The surface this antibody covers is a patch of strands and neighboring loops, where tyrosines and a methionine lie among polar and acidic side chains. It belongs to an archaeal ATP synthase subunit alpha, and the sequence here may be just one domain of that protein.

Target sequence: MSAEIFKVAGPVVVATGMDAQMYDVVYVGKEELMGEVIQIEGEKSYIQVYEDTTGVKPGEPVKKHRTTTIRRTRSGPTRLDL

Starting antibody Fv: VH: QVQLQESGPGLVKPSETLSLTCTVSGFSVSSAPWHWVRQAPGKGLEWLGVIKPGGNTSYNTPFTSRLTISVDTSKNQFSLKLSSVTAADTAVYYCARFHLRTLDHWGQGTLVTVSS VL: EIVLTQSPDFQSVTPKEKVTITCRASQSVVLLLHWYQQKPDQSPKLLIKHAKRPASGIPSRFSGSGSGTDFTLTINSLEAEDAATYYCQQSSSSPYTFGQGTKLEIK

The two are predicted to dock like this:
């Protein structure tokens, strides 16, 4: 399932087909505007976009920011959390 | 309407543990990541660490062995413990909310002095 | 660890003039560079988020620019109340480091 924009509501973009977690950094649309997952409801991810969403349309792609994650629980060193 | 307030002892003896609590009002402590930042007198801001919903933490490198950040959801608070303190740990300590990757709300700050 | 270097460390400025403060990151933070204002004896206040976007309630004379490694905070027409220390911060990767600060004073 490919991730794509379902709806644009001002600065918030709703995406489907994305296996997202809260606070994931993502890129929306053809212009790859940076945003962050702020809510997940079922198959829908609500993304607040940091940039102006004018011209972004449903059906355009969404992708997660690629990360190399070194995860430590409780107390630990830095990991890339994008 | 989100408000944060630091509390705890203003004086801590060397080698003991500095313990602070941030009380959150108008927002659930479970709904955001929370940070601690400090500022030694006359110096710049130093990031200490973050706790995320779910309990995962990340600490600045010099503090990984001494720092613990925790959450008490029943009191809507999060806390900092810094063990084995020295005079170098004298600073104003701030708690702050993480929102959209920024620190958008800060507490007033509380001065902690490490002195015999 | 990402090091943020601000310039200048200190600047004495006449009201109504344009002020420019720079922040250089040791590696790319994309847009995850933010500016805070701290007046004497006060907590820091979020000023500019995501390199370019003013926080709520921030006067229009404040603006930010840049992406990647080179960022600029601009105060177009300095007011007396803008005397403060300004910090950049990155939140691209932990530790979420601050720059060393830039102190602005009114001449």
């Amino acid at each position: 399932m490919s991730a794509e924009i379902f709806k644009v509501a001002g600065p918030v973009v709703v995406a489907t087909g994305m296996d997202a977690q809260m606070y994931d950094v993502v890129y929306v649309g053809k212009e790859e505007l940076m945003g962050e997952v702020i809510q997940i409801e079922g198959e829908k991810s609500y993304i607040q976009v940091y940039e102006d969403t004018t011209g972004v349309k449903p059906g355009e792609p969404v992708k997660k920011h690629r990360t190399t994650t070194i995860r430590r629980t409780r107390s630990g060193p830095t990991r890339l959390d994008l | 309407q989100v408000q944060l307030q630091e509390s705890g002892p203003g004086l801590v003896k060397p080698s003991e543990t500095l313990s602070l609590t941030c009380t959150v009002s108008g927002f659930s402590v479970s709904s955001a990541p929370w940070h601690w930042v400090r500022q030694a007198p006359g110096k710049g801001l130093e990031w200490l660490g973050v706790i995320k919903p779910g309990g995962n933490t990340s600490y600045n490198t010099p503090f990984t062995s001494r720092l613990t950040i925790s959450v008490d959801t029943s009191k809507n608070q999060f806390s900092l413990k810094l063990s084995s303190v020295t005079a170098a740990d004298t600073a104003v300590y701030y708690c702050a909310r993480f929102h959209l990757r920024t620190l958008d709300h800060w507490g007033q700050g509380t001065l902690v002095t490490v002195s015999s | 660890e990402i090091v943020l270097t601000q310039s200048p460390d200190f600047q004495s400025v006449t009201p109504k003039e344009k002020v420019t403060i720079t922040c250089r990151a040791s590696q790319s933070v994309v847009l995850l560079l933010h500016w805070y204002q701290q007046k004497p004896d006060q907590s820091p206040k979020l000023l500019i988020k995501h390199a370019k976007r003013p926080a709520s309630g921030i006067p229009s004379r404040f603006s930010g620019s840049g992406s990647g490694t080179d960022f600029t905070l601009t105060i177009n027409s300095l007011e007396a109340e803008d005397a403060a220390t300004y910090y950049c911060q990155q939140s691209s990767s932990s530790p979420y480091t601050f720059g060393q600060g830039t102190k602005l004073e009114i001449k």

The structures and effects on binding described here all come from prediction, so they are presumably sensible estimates, but none is a measurement. Numbering runs sequentially along each chain, without a standard antibody scheme. Binder residues are marked VH or VL, and numbered residues without that mark belong to the target.

At the start, VH Pro33 and VH Pro53 rest against Tyr23, VH Leu100 lies on Gln48 and Tyr50, and VH Arg101 reaches Asp81 and Leu82. The VL loops cover Met34, Tyr50 and Glu51. Each round makes one change to the parent sequence, meaning the best design so far.

## Round 1: VH Lys52

What does changing VH lysine 52 to aspartate do in CDR-H2? It is predicted to be helpful, and the variant becomes the parent sequence. The lysine only grazes Arg79 and Asp81, and the aspartate only grazes Ile70. However, the antibody repositions, bringing VH Pro33 and VH Val50 onto Ile70 and giving VH Arg101 a backbone hydrogen bond to Glu36. The benefit may come from this new seating, or from removing a positive charge near Arg79.

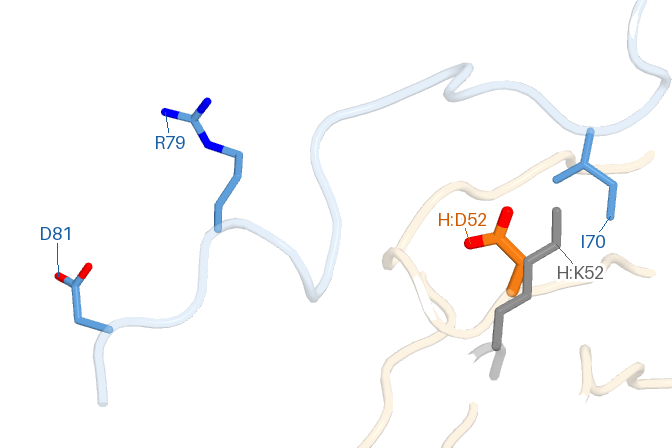
VH lysine 52 to aspartate, with the old side chain in gray, the new one in orange, and target residues Ile70, Arg79 and Asp81 in blue. Each close-up shows one of several predicted models, with close polar atoms joined by dashes; only those that persist from model to model count as bonds in the text.

## Round 2: VH Asn56

How does VH asparagine 56 to aspartate fare in the same loop? The prediction is about level, so the parent sequence stays. The asparagine brushes Ile70 and Arg72, whereas the aspartate settles against Leu80 in an altered pose. VH Pro33 and VH Val50 come off Ile70, so gain and loss may cancel.

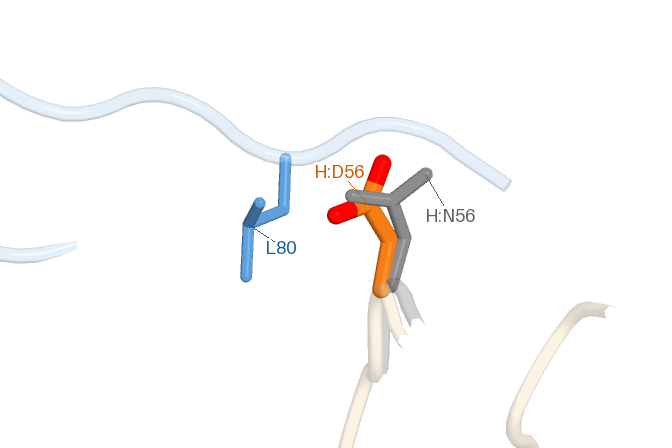
VH asparagine 56 to aspartate near target Leu80, with the old binder overlaid on the new pose.

## Round 3: VL Ser94

What about VL serine 94 to arginine, in CDR-L3? It comes out behind in the prediction and is dropped. The serine has no consistent partner, and the arginine merely skims Thr69, Ile70 and Leu82. The binder moves, and VH Pro33 and VH Val50 again leave Ile70. Since that loss is tolerated in round 2, it is unlikely to be the whole explanation.

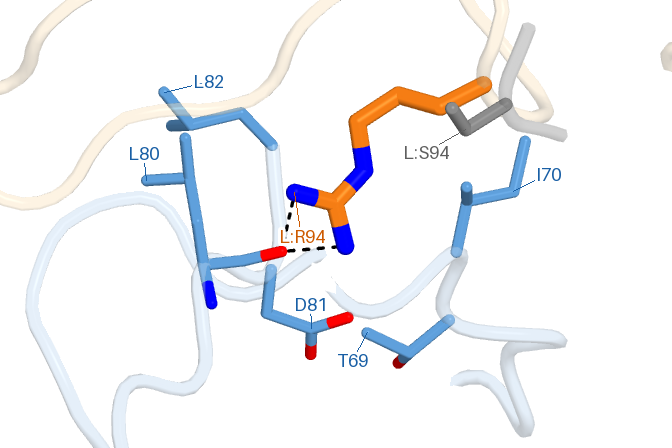
VL serine 94 to arginine, with target Thr69, Ile70 and Leu80 through Leu82.

## Round 4: VH Leu100

In CDR-H3, what follows from changing VH leucine 100 to phenylalanine? It is predicted to be harmless, but brings no advantage and is not kept. The ring preserves the leucine's packing on Gln48 and Tyr50 and extends to Glu36. Elsewhere, CDR-L1 gains contact with Tyr27 and His65 while giving up some with Met34 and Glu51, and VH Arg101 loses its backbone bond to Glu36. The exchange looks roughly even.

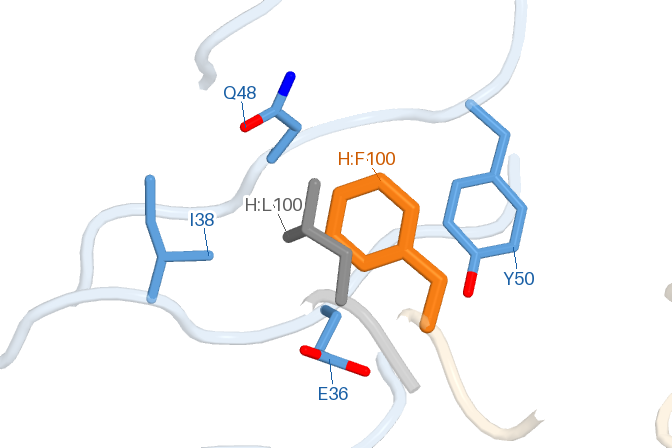
VH leucine 100 to phenylalanine among target Glu36, Ile38, Gln48 and Tyr50.

## Round 5: VH Tyr59

Does changing VH tyrosine 59 to arginine matter? It is computed to be neutral, and the tyrosine stays. This CDR-H2 position trades a faint touch on Arg74 for one on Thr73, suggesting that it is too peripheral for either side chain to contribute much.

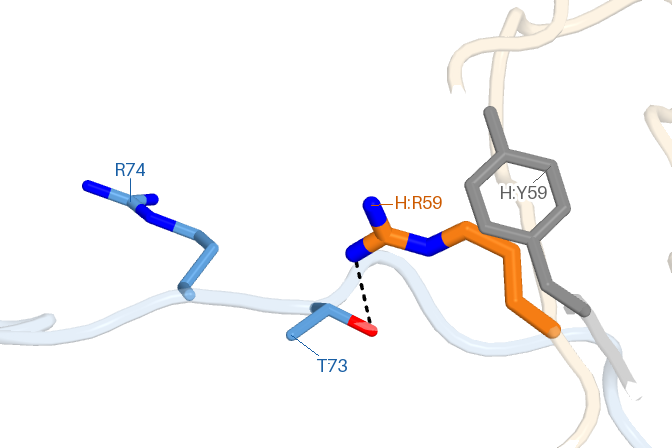
VH tyrosine 59 to arginine beside target Thr73 and Arg74.

## Round 6: VH Arg101

How does CDR-H3 respond to VH arginine 101 to glutamine? The change is predicted to be harmful and is set aside. Both residues lie against Val25 and make a backbone hydrogen bond to Glu36, and the glutamine adds a further hydrogen bond to Glu36 as the pose adjusts. These contacts do not explain the setback, though losing a positive charge near an acidic residue might.

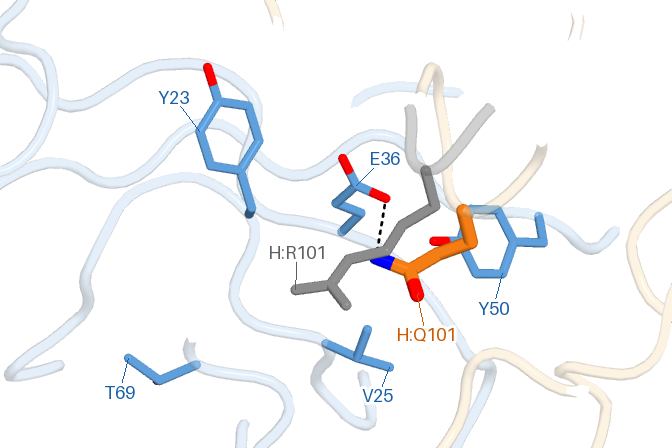
VH arginine 101 to glutamine, with target residues including Tyr23, Val25 and Glu36.

## Round 7: VL Ser92

What is the effect of VL serine 92 to aspartate, in CDR-L3? This variant comes out ahead in the prediction and takes over as the parent sequence. The serine has no lasting contact with the target. The aspartate hydrogen bonds to His65 and engages Arg66 through both a backbone hydrogen bond and a salt bridge. A short, negatively charged side chain appears well matched to this basic loop.

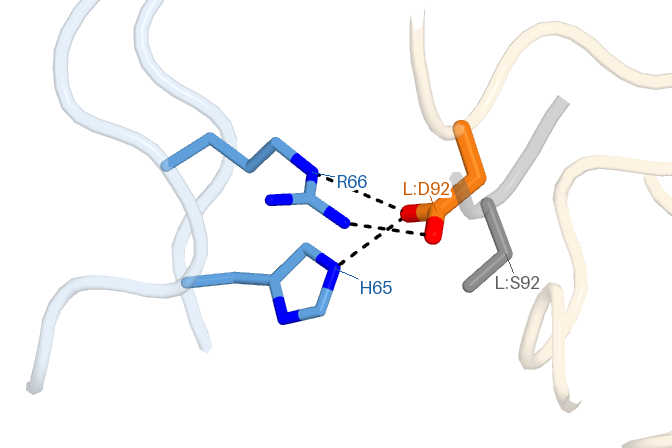
VL serine 92 to aspartate next to target His65 and Arg66.

## Round 8: VH Ser58

Back in CDR-H2, where does VH serine 58 to asparagine lead? The prediction hardly moves, and the serine is retained. Light contact with Ile70, Arg71 and Thr73 gives way to equally light contact with Thr69 and Ile70. Although the binder shifts, neither side chain gets a firm hold.

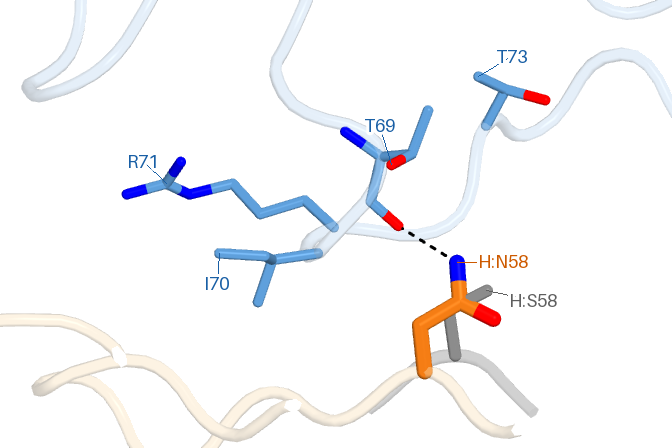
VH serine 58 to asparagine near target Thr69, Ile70, Arg71 and Thr73.

## Round 9: VL Asp92

What happens on changing VL aspartate 92 to tyrosine? It is computed to be unfavorable, so the aspartate remains. In a shifted pose, the tyrosine hydrogen bonds to His65 and leans against it, but the salt bridge and backbone bond to Arg66 are gone. Together with round 7, this points to the Arg66 pairing as the aspartate's likely contribution.

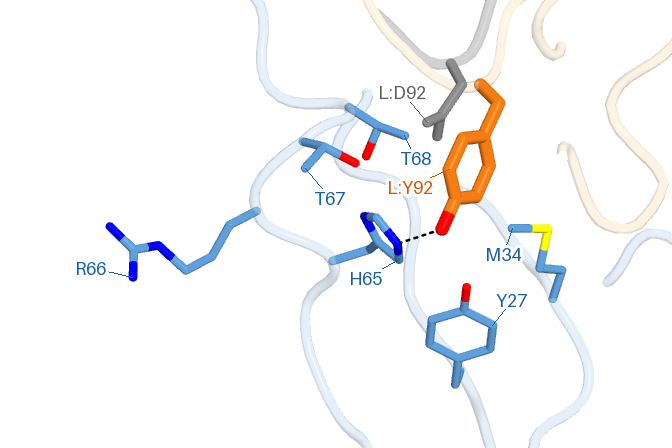
VL aspartate 92 to tyrosine, with target Tyr27, Met34 and His65 through Thr68.

## Round 10: VL Leu32

How does VL leucine 32 to tryptophan play out in CDR-L1? It is predicted to be very harmful and is discarded. The leucine nestles against Met34 and Tyr50. With tryptophan, the complex cannot be placed reliably, so there are no new contacts to interpret. A plausible guess is that the bulky indole does not fit the leucine's space.

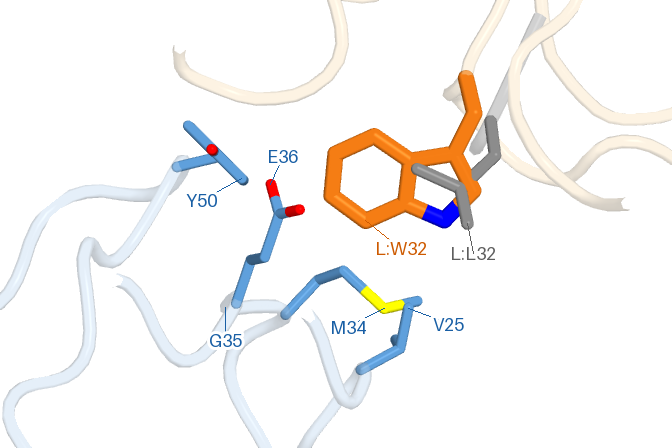
VL leucine 32 to tryptophan, with target residues including Val25, Met34 and Tyr50.

## Round 11: VH Ser58

What does VH serine 58 to glutamate do? It finishes level with the parent sequence in the prediction and is not adopted. The serine lies loosely by Ile70, Arg71 and Thr73, while the glutamate just reaches Thr69 and Ile70. No salt bridge to Arg71 appears, a reminder that nearby opposite charges do not always pair.

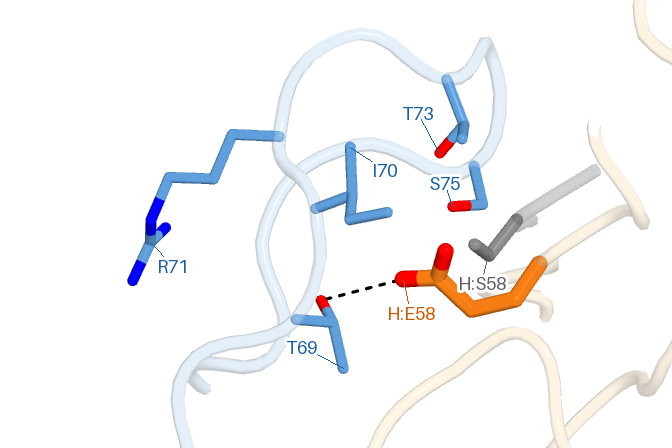
VH serine 58 to glutamate alongside target Thr69, Ile70, Arg71, Thr73 and Ser75.

## Round 12: VH Leu100

What comes of changing VH leucine 100 to isoleucine? The variant falls far behind in the prediction, and leucine stays. Close packing on Gln48 and Tyr50 dwindles to glancing contact with those residues and Glu36, and the pose changes. Isoleucine is the same size as leucine but branches at the beta carbon, next to the backbone, so shape is the likely problem.

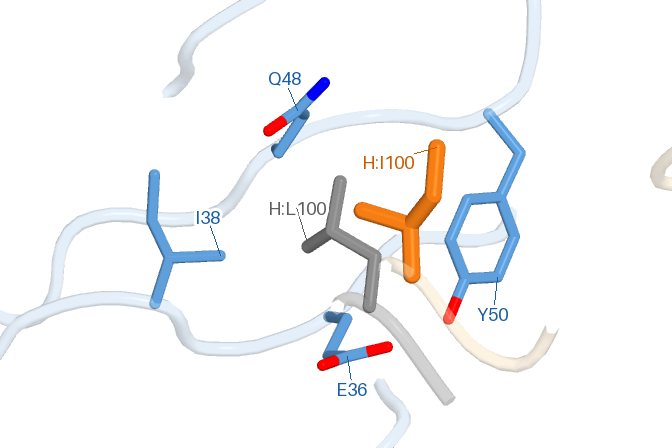
VH leucine 100 to isoleucine among target Glu36, Ile38, Gln48 and Tyr50.

## Round 13: VL Arg53

In CDR-L2, does VL arginine 53 to tyrosine make a difference? It is predicted to be harmless but no better, leaving the parent sequence as it is. The arginine hydrogen bonds to the backbone of Tyr50, whereas the tyrosine only brushes Tyr50, Glu51 and Asp52. That bond seems dispensable here.

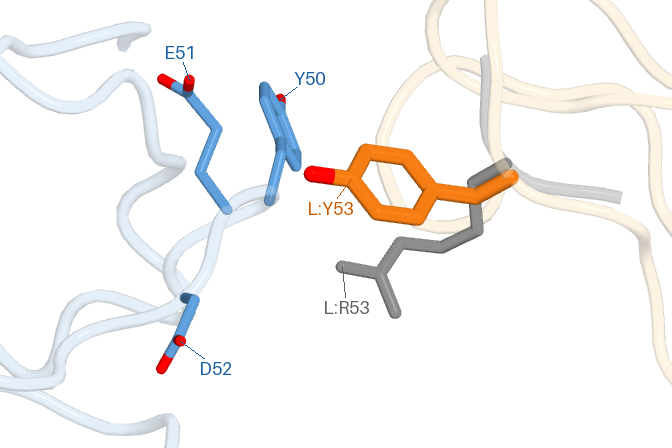
VL arginine 53 to tyrosine beside target Tyr50, Glu51 and Asp52.

## Round 14: VH Leu100

And VH leucine 100 to valine? This change is computed to be strongly unfavorable and is not carried forward. Valine still meets Gln48 but loses Tyr50, and as the binder moves, VL Asp92 loses its salt bridge to Arg66. Both beta-branched residues do poorly where leucine and phenylalanine are accepted, which suggests that the side chain must branch farther out to sit well on Tyr50.

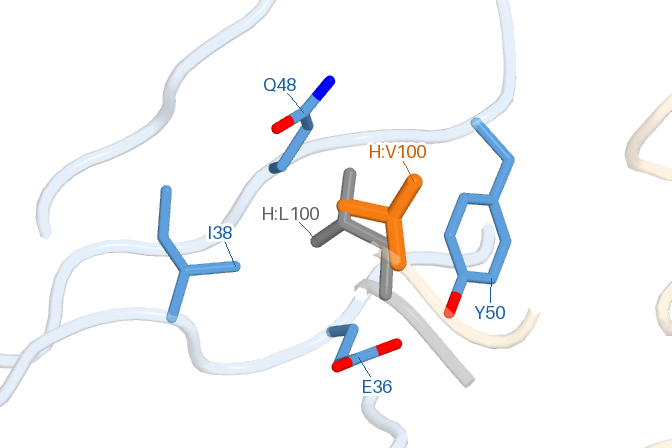
VH leucine 100 to valine among target Glu36, Ile38, Gln48 and Tyr50.

## Round 15: VL Leu31

How does CDR-L1 take VL leucine 31 to asparagine? It comes out behind in the prediction, so the leucine is kept. Leucine rests on Glu51, while the smaller, polar asparagine scarcely meets Glu51 or Met34. A new contact between VH Asn56 and Arg71 apparently does not make up for the lost packing.

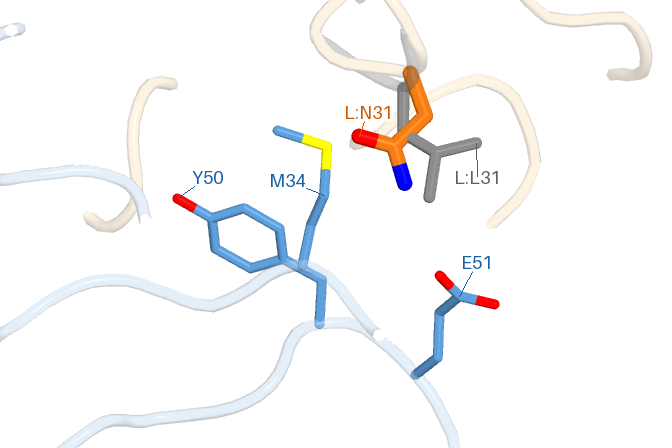
VL leucine 31 to asparagine near target Met34, Tyr50 and Glu51.

## Round 16: VL Tyr96

What does VL tyrosine 96 to tryptophan do in CDR-L3? It is computed to be favorable and joins the parent sequence. The tyrosine hardly reaches Ile70, but the tryptophan lies against Leu82 and hydrogen bonds to its backbone. An indole suits both jobs, having a broad nonpolar face and an NH donor. The pose also shifts, and VH Phe98 comes onto Tyr23 and Glu36, which may add to the benefit.

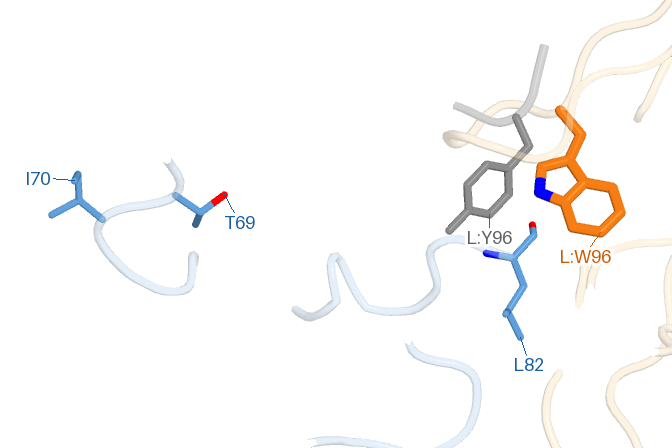
VL tyrosine 96 to tryptophan, with target Thr69, Ile70 and Leu82.

## The resulting design

The best design of the series combines VH lysine 52 to aspartate, VL serine 92 to aspartate and VL tyrosine 96 to tryptophan. It comes out far ahead of the start in the prediction, with a confidently modelled interface.

Final sequence: VH: QVQLQESGPGLVKPSETLSLTCTVSGFSVSSAPWHWVRQAPGKGLEWLGVIDPGGNTSYNTPFTSRLTISVDTSKNQFSLKLSSVTAADTAVYYCARFHLRTLDHWGQGTLVTVSS VL: EIVLTQSPDFQSVTPKEKVTITCRASQSVVLLLHWYQQKPDQSPKLLIKHAKRPASGIPSRFSGSGSGTDFTLTINSLEAEDAATYYCQQSDSSPWTFGQGTKLEIK

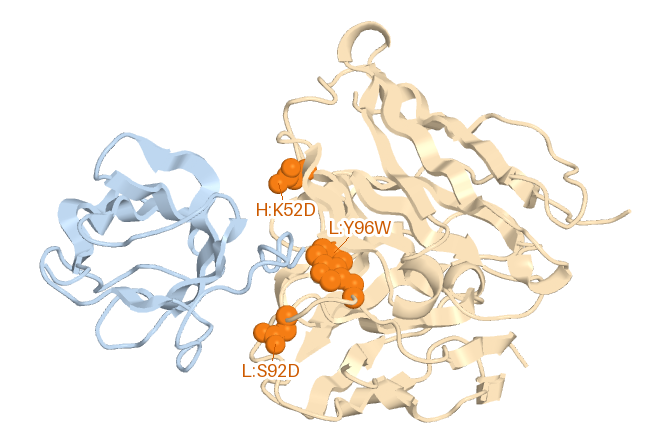
The whole final complex, with the target in pale blue, the binder in pale orange and the side chains that differ from the start as orange spheres.

## What this target wants

The predictions favor well-fitted nonpolar side chains around Tyr50: leucine or phenylalanine at VH 100, reaching Gln48 too, and leucines at VL 31 and VL 32, also covering Met34. By Val25 and Glu36, they prefer arginine to glutamine at VH 101, while VH Pro33, VH Pro53 and VH Phe98 cover Tyr23.

Around that core, they favor aspartate at VL 92 for His65 and Arg66, tryptophan at VL 96 for Leu82, and aspartate over lysine at VH 52, which ends up against Leu80. The changes tried at VH 56, VH 58, VH 59 and VL 53 make little computed difference.

The predictions argue against arginine at VL 94, asparagine at VL 31 and giving up the Arg66 salt bridge. Most of all, they disfavor beta-branched side chains at VH 100 and tryptophan at VL 32.